The binder covers a largely helical surface of a DM2 domain-containing protein from flowering plants (Mesangiospermae), where exposed aliphatic and aromatic side chains lie among lysines and arginines. All effects on binding described here, like the structures, are computed predictions rather than laboratory measurements.

Target sequence: MLPQRVKRAITENPKKLANLIDLANLPSTLREFVGQSQISRLGCFMRVWSYIKANNLQDPNNKNVVICDDKLRSILLGKPRVELAELPALIKLHFPKERK

Starting binder: NDDDVVLSDDNKDNEEAMINFVLDQNGVPATKRVRKRLRRVYRRAFREFEEHAAENGGGKSDEQRKEYLGLVAVVLMYLAVEKMQ

Here is the predicted structure of the unmutated complex.
């Protein structure tokens, strides 16, 4: 059950929040990673984050850095290491640009 | 008070990840003030989620519960950022 504030926010701001929560079609590389043909922008970010945590991919000497395995490299521009702060922007590249 | 919420190391990692996502979506400066506001929002959502555990997480896996909290927290943080502009 969603809090009343969240339900009202979704109702009153459908265009802005729809970009975060509506399903989007995935390019083949991201589709292969996620195992679905569609996922929301938020859902995709959370799936990648969950993968990082489940596989202990954070650098033990610097938790702000992810050491990418082969699967993450396939969706993060081939980068062997990425900072946590840049992760949302790199994932966002797979989704179509939002219209204003 | 939301500042009194104690998060495990794993939940602190989740908090930071969600904050980074929201900051990227809104393109606002990642100042100490903005991050402090978003931490308060996340921790309030975390406390409310724990207080209503039966409603929020009954019959769900731990991963489903984390996803639900993530959704709630991100929506609330998104709105907080918009009001700061």
């Amino acid at each position: 059950m969603l809090p009343q504030r969240v339900k009202r926010a979704i109702t009153e701001n459908p265009k802005k929040l729809a970009n975060l929560i509506d399903l989007a079609n995935l390019p083949s590389t991201l589709r292969e990673f996620v195992g679905q043909s569609q996922i929301s922008r938020l859902g995709c970010f959370m799936r990648v984050w969950s993968y990082i945590k489940a596989n202990n991919l954070q650098d033990p000497n610097n938790k702000n850095v992810v050491i990418c395995d082969d699967k993450l490299r396939s969706i993060l521009l081939g980068k062997p290491r990425v900072e946590l702060a840049e992760l949302p922007a790199l994932i966002k590249l797979h989704f179509p640009k939002e219209r204003k | 008070n939301d500042d009194d919420v104690v998060l495990s190391d794993d939940n602190k990692d989740n908090e930071e990840a969600m904050i980074n996502f929201v900051l990227d979506q809104n393109g606002v400066p990642a100042t100490k003030r903005v991050r402090k506001r978003l931490r308060r929002v996340y921790r309030r959502a975390f406390r409310e989620f724990e207080e209503h555990a039966a409603e929020n997480g009954g019959g769900k896996s731990d991963e489903q519960r984390k996803e639900y909290l993530g959704l709630v927290a991100v929506v609330l943080m998104y709105l907080a950022v918009e009001k700061m502009q």

Binder helix 1 lies against target F45, W49 and P88, helix 2 passes target R5, and helix 3 covers target V6, L17 and L20. Each mutant is made from, and compared with, the incumbent, the best design at that point.

The pair N20Y (helix 1) and V74A (helix 3) is predicted to improve binding. The asparagine meets only target A85, whereas the tyrosine also covers L84, and the alanine keeps target L42 but gives up L20. Burying more nonpolar surface under the ring may help, although neither mutation is tested alone. This mutant becomes the incumbent.

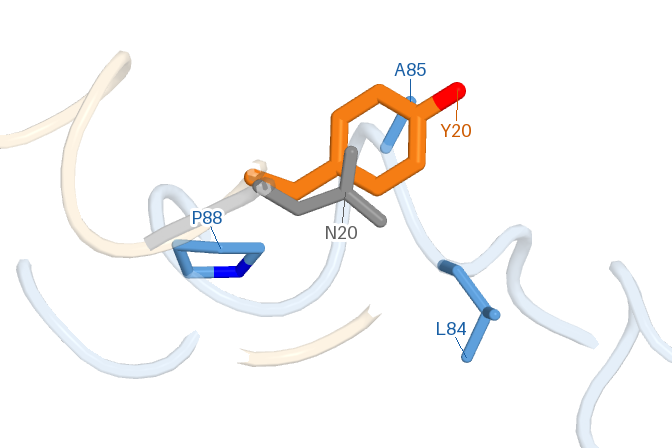
N20Y is shown with the old side chain in gray, the new one in orange, and target L84, A85 and P88 in blue. Here and below, any dashes link polar atoms that lie close in one sampled model; the text counts only contacts that most of the models share.

In helix 3, Y78A with E82M is predicted to be neutral, and the incumbent stays. Removing the ring costs a hydrogen bond to the target K16 backbone and most of the contact with L17 and L20. The methionine settles against target K16 and L17, which may offset the loss.

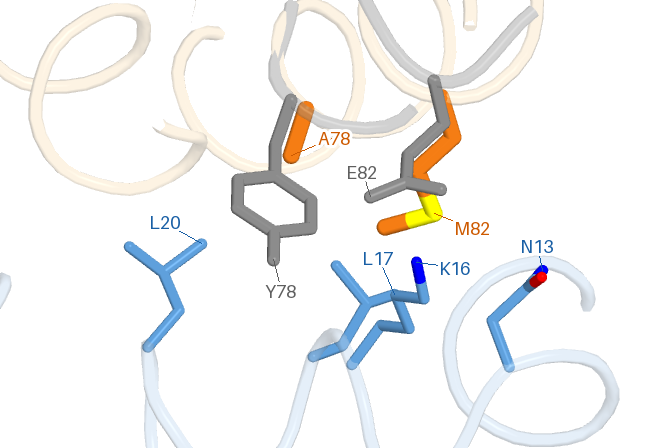
Y78A and E82M are shown with target N13, K16, L17 and L20.

Combining E16N in helix 1 with E48N in helix 2 is expected to leave affinity unchanged. Neither glutamate is firmly engaged in the incumbent. Binder N16 gains a hydrogen bond to target N64, perhaps worth little in competition with water, and binder N48 only grazes target P3. Neither is kept.

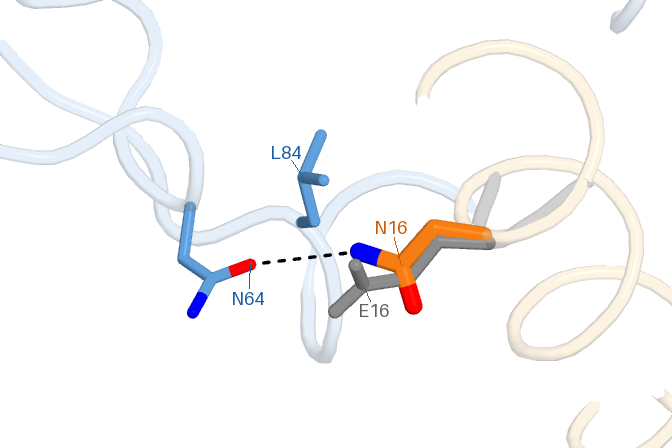
E16N is shown with target N64 and L84.

The adjacent helix 1 mutations E16I and A17E are predicted to be strongly deleterious and are discarded. The mutant cannot be placed reliably on the target. In the incumbent, A17 rests against target F45 and W49, so a plausible cause is a larger, charged group forced onto this aromatic patch, though E16I may contribute.

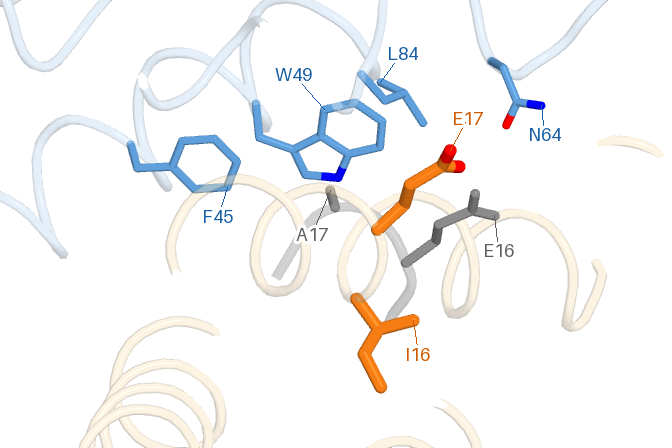
E16I and A17E are laid onto the incumbent's pose beside target F45, W49, N64 and L84.

On its own, A17W is predicted to impair binding. The tryptophan retains target F45 and W49 and reaches M46, but binder M18 loses its own contact with that methionine. The site seems too tight for a large ring, even a hydrophobic one, and alanine stays.

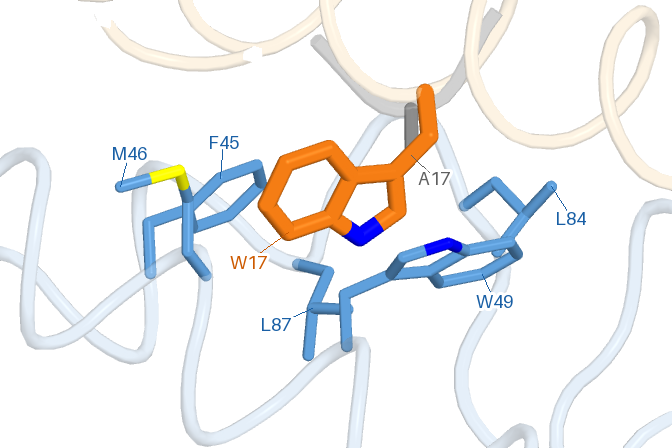
A17W is shown with target F45, M46, W49, L84 and L87.

F21Y, in helix 1, is predicted to be neutral and is not adopted. The ring still sits among target L20, L42, F45 and P88, exchanging contact with R41 for a hydrogen bond to the L42 backbone. This hydrophobic site apparently accepts a hydroxyl without rewarding it.

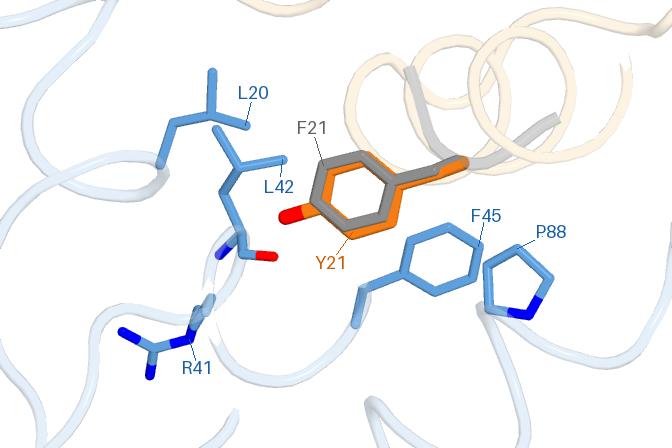
F21Y is shown with target L20, R41, L42, F45 and P88.

The helix 3 mutation V72S is expected to enhance affinity. Valine touches target P3 and V6, and serine only V6. Although a few other helix 3 contacts lapse, helix 2 gains new ones, with binder F49 meeting target P3 and binder H52 meeting target M1 and L2. The smaller side chain may let the target's N-terminus settle against helix 2. The mutant becomes the incumbent.

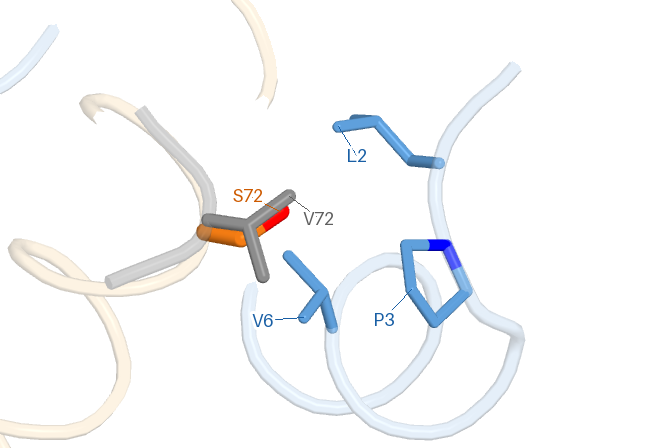
V72S is shown with target L2, P3 and V6.

No change in affinity is expected from E48Q in helix 2 with L76M in helix 3. Glutamine gives up the salt bridge that E48 makes with target R5 in this incumbent, while methionine covers target R5 and V6 as leucine does. The charge pair seems dispensable, unless the methionine compensates. The incumbent stands.

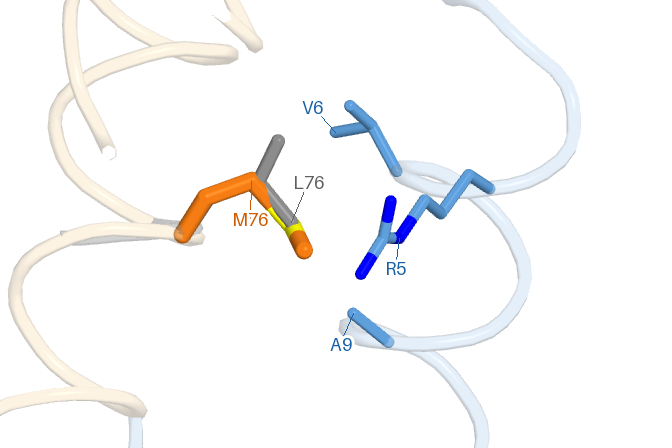
L76M is shown with target R5, V6 and A9.

H52Y, in helix 2, is predicted to be neutral, so histidine remains. Tyrosine preserves the packing against target M1, L2 and P3 but lacks the hydrogen bonds to the M1 and L2 backbone. A ring covering this segment may matter more than those bonds.

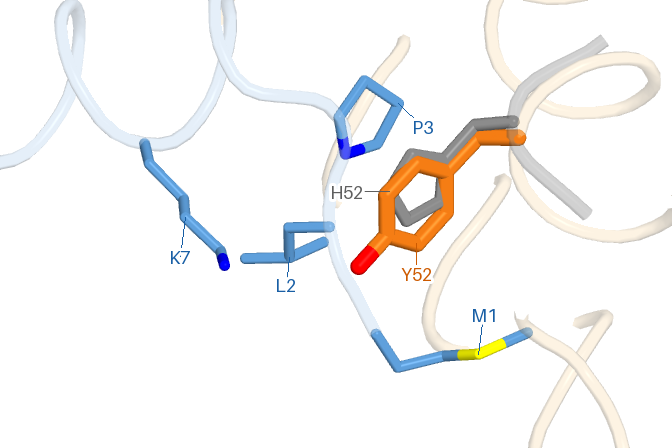
H52Y is shown with target M1, L2, P3 and K7.

Together, D13G in helix 1 and L79N in helix 3 are expected to reduce affinity and are dropped. Glycine removes salt bridges to target K53 and K63 and generally destabilizes helices. Asparagine trades the leucine's packing against target A9, N13, K16 and L17 for a hydrogen bond to N13. Either loss could explain the result.

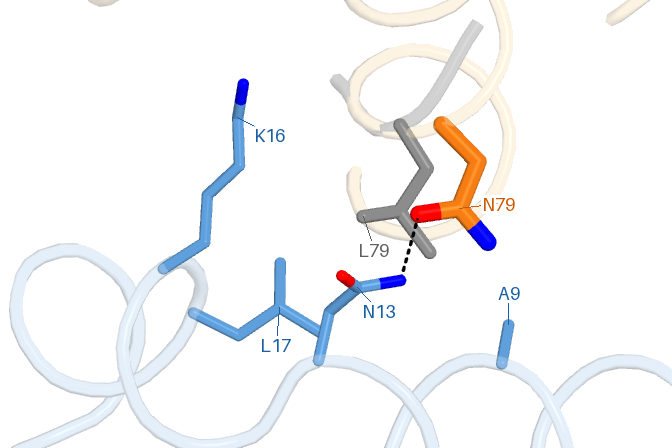
L79N is shown with target A9, N13, K16 and L17.

For Y78F in helix 3, the predicted effect is neutral. Phenylalanine cannot hydrogen bond to the target K16 backbone but still lies on L17 and L20, suggesting that the hydroxyl adds little. Tyrosine is retained.

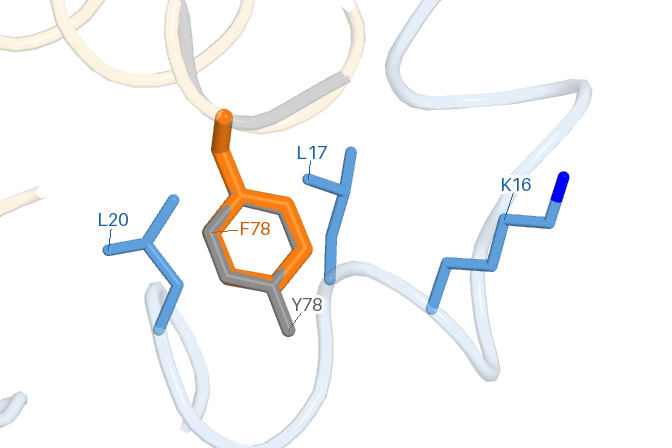
Y78F is shown with target K16, L17 and L20.

D24A, in helix 1, is expected to leave affinity about the same and is not kept. Alanine stays in touch with target P88 but loses A89 and the salt bridge to K92. That ion pair may barely repay the cost of shedding water.

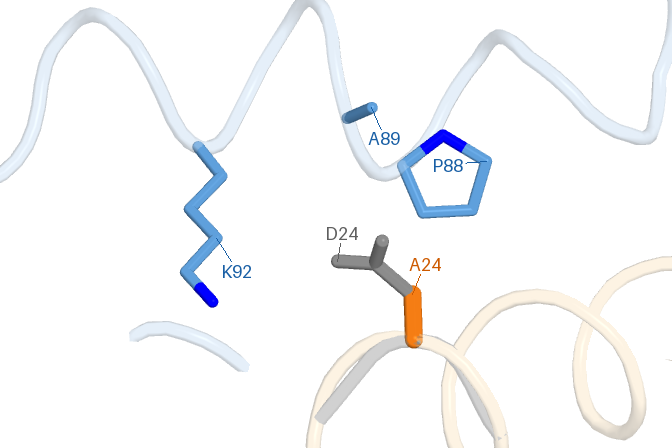
D24A is shown with target P88, A89 and K92.

Pairing A17P in helix 1 with H52F in helix 2 is predicted to impair binding severely, and both are rejected. No reliable complex emerges from which to read contacts. Proline is the likelier cause, since it can distort the helix facing target F45 and W49 and since position 52 tolerates tyrosine, but the two effects are not separated.

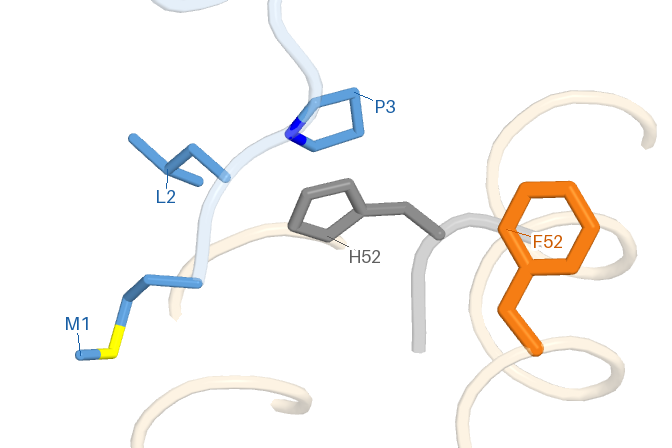
H52F is laid onto the incumbent's pose beside target M1, L2 and P3.

The exchanges D10E in helix 1 and E82D in helix 3 are predicted to be neutral. Position 10 loses its salt bridge to target K53, while position 82, previously only brushing target K16, forms one there. The changes may cancel or may both be small, and neither is carried forward.

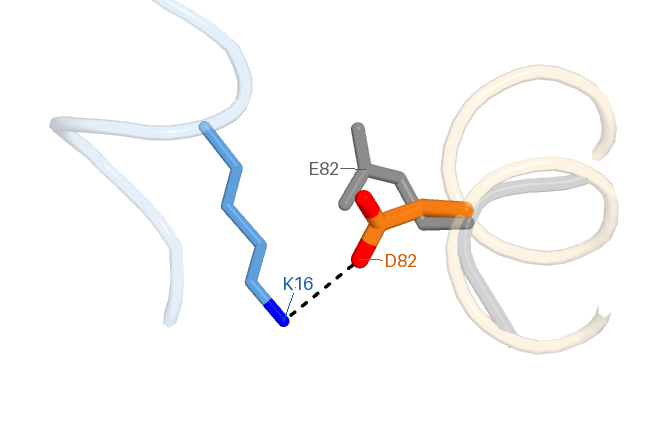
E82D is shown with target K16.

Within helix 1, D10N plus Q25L is expected to have no net effect on affinity. Asparagine replaces the salt bridge to target K53 with a hydrogen bond, and leucine rests on target N19 and L20, which glutamine only skims. Small contact losses at binder Y78 and L79 may balance that gain. The incumbent is unchanged.

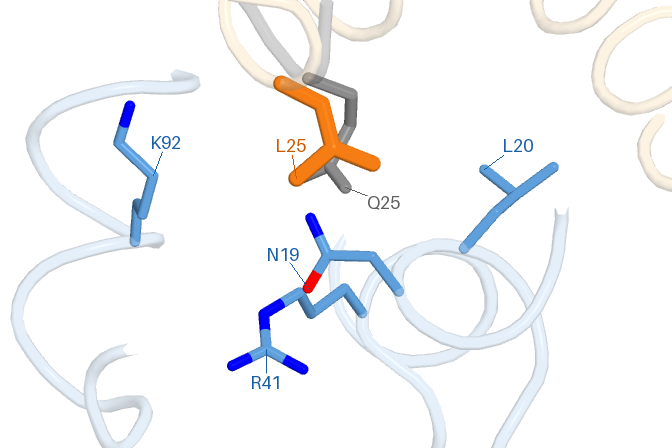
Q25L is shown with target N19, L20, R41 and K92.

M18W in helix 1 with F49L in helix 2 is predicted to be deleterious. Tryptophan adds target F45 to the methionine's contacts with L42 and M46, and leucine still reaches target P3. However, binder E16, H52 and Y78 each lose an interaction, hinting that the bulkier ring or the smaller leucine shifts the fit. Both are set aside.

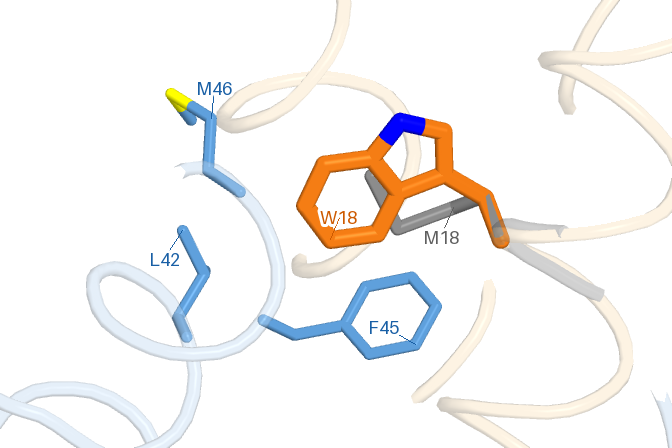
M18W is shown with target L42, F45 and M46.

A mutant carrying E16A in helix 1 and S72Y in helix 3 is expected to have reduced affinity and is not retained. Alanine largely loses the contact that E16 now makes with target L84. Tyrosine touches target P3 as well as V6, and binder F49 parts from P3. This resembles the arrangement with valine and suggests that bulk at position 72 competes with helix 2, although E16A may share responsibility.

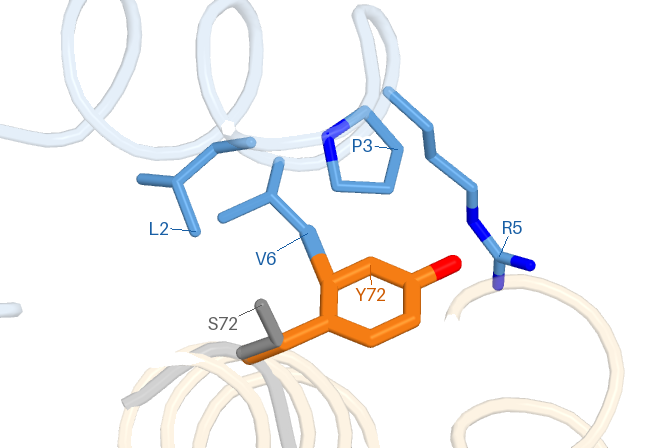
S72Y is shown with target L2, P3, R5 and V6.

The best design overall carries N20Y, V72S and V74A. Its interface is modelled with confidence, and it is predicted to bind far better than the starting binder.

Final binder: NDDDVVLSDDNKDNEEAMIYFVLDQNGVPATKRVRKRLRRVYRRAFREFEEHAAENGGGKSDEQRKEYLGLSAAVLMYLAVEKMQ

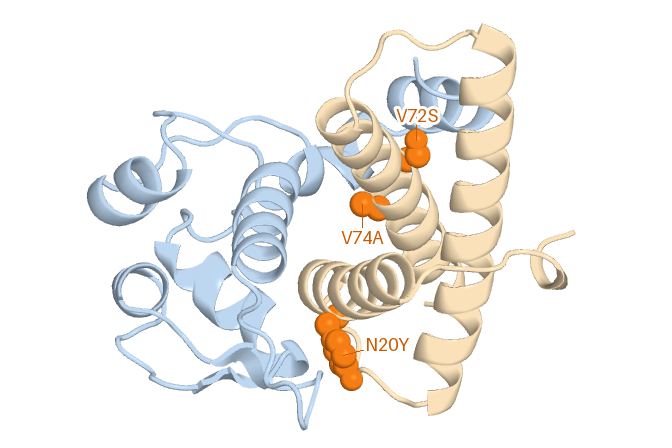
The final complex is shown with the target in pale blue, the binder in pale orange and the side chains that differ from the start as orange spheres.

Against this target, the predictions favor a closely fitted hydrophobic interface. On helix 1, that means alanine at position 17 against target F45 and W49, methionine at 18 against target L42 and M46, and phenylalanine or tyrosine at 21. Tyrosine at 20, over target L84 and A85, is favored jointly with alanine at 74. A small residue at 72, here serine, appears to let the rings at binder positions 49 and 52 cover the target's N-terminus, while binder V75, Y78 and L79 supply nonpolar surface around target L17.

The salt bridges from binder positions 10, 24 and 48 appear replaceable, and extra hydrogen bonds bring no evident predicted gain. Binder D13 and L79 are best preserved, since replacing them together is disfavored. The predictions argue against bulk at position 17 and, on the less direct evidence of double mutants, against charge or proline there and large aromatic side chains at 18 or 72.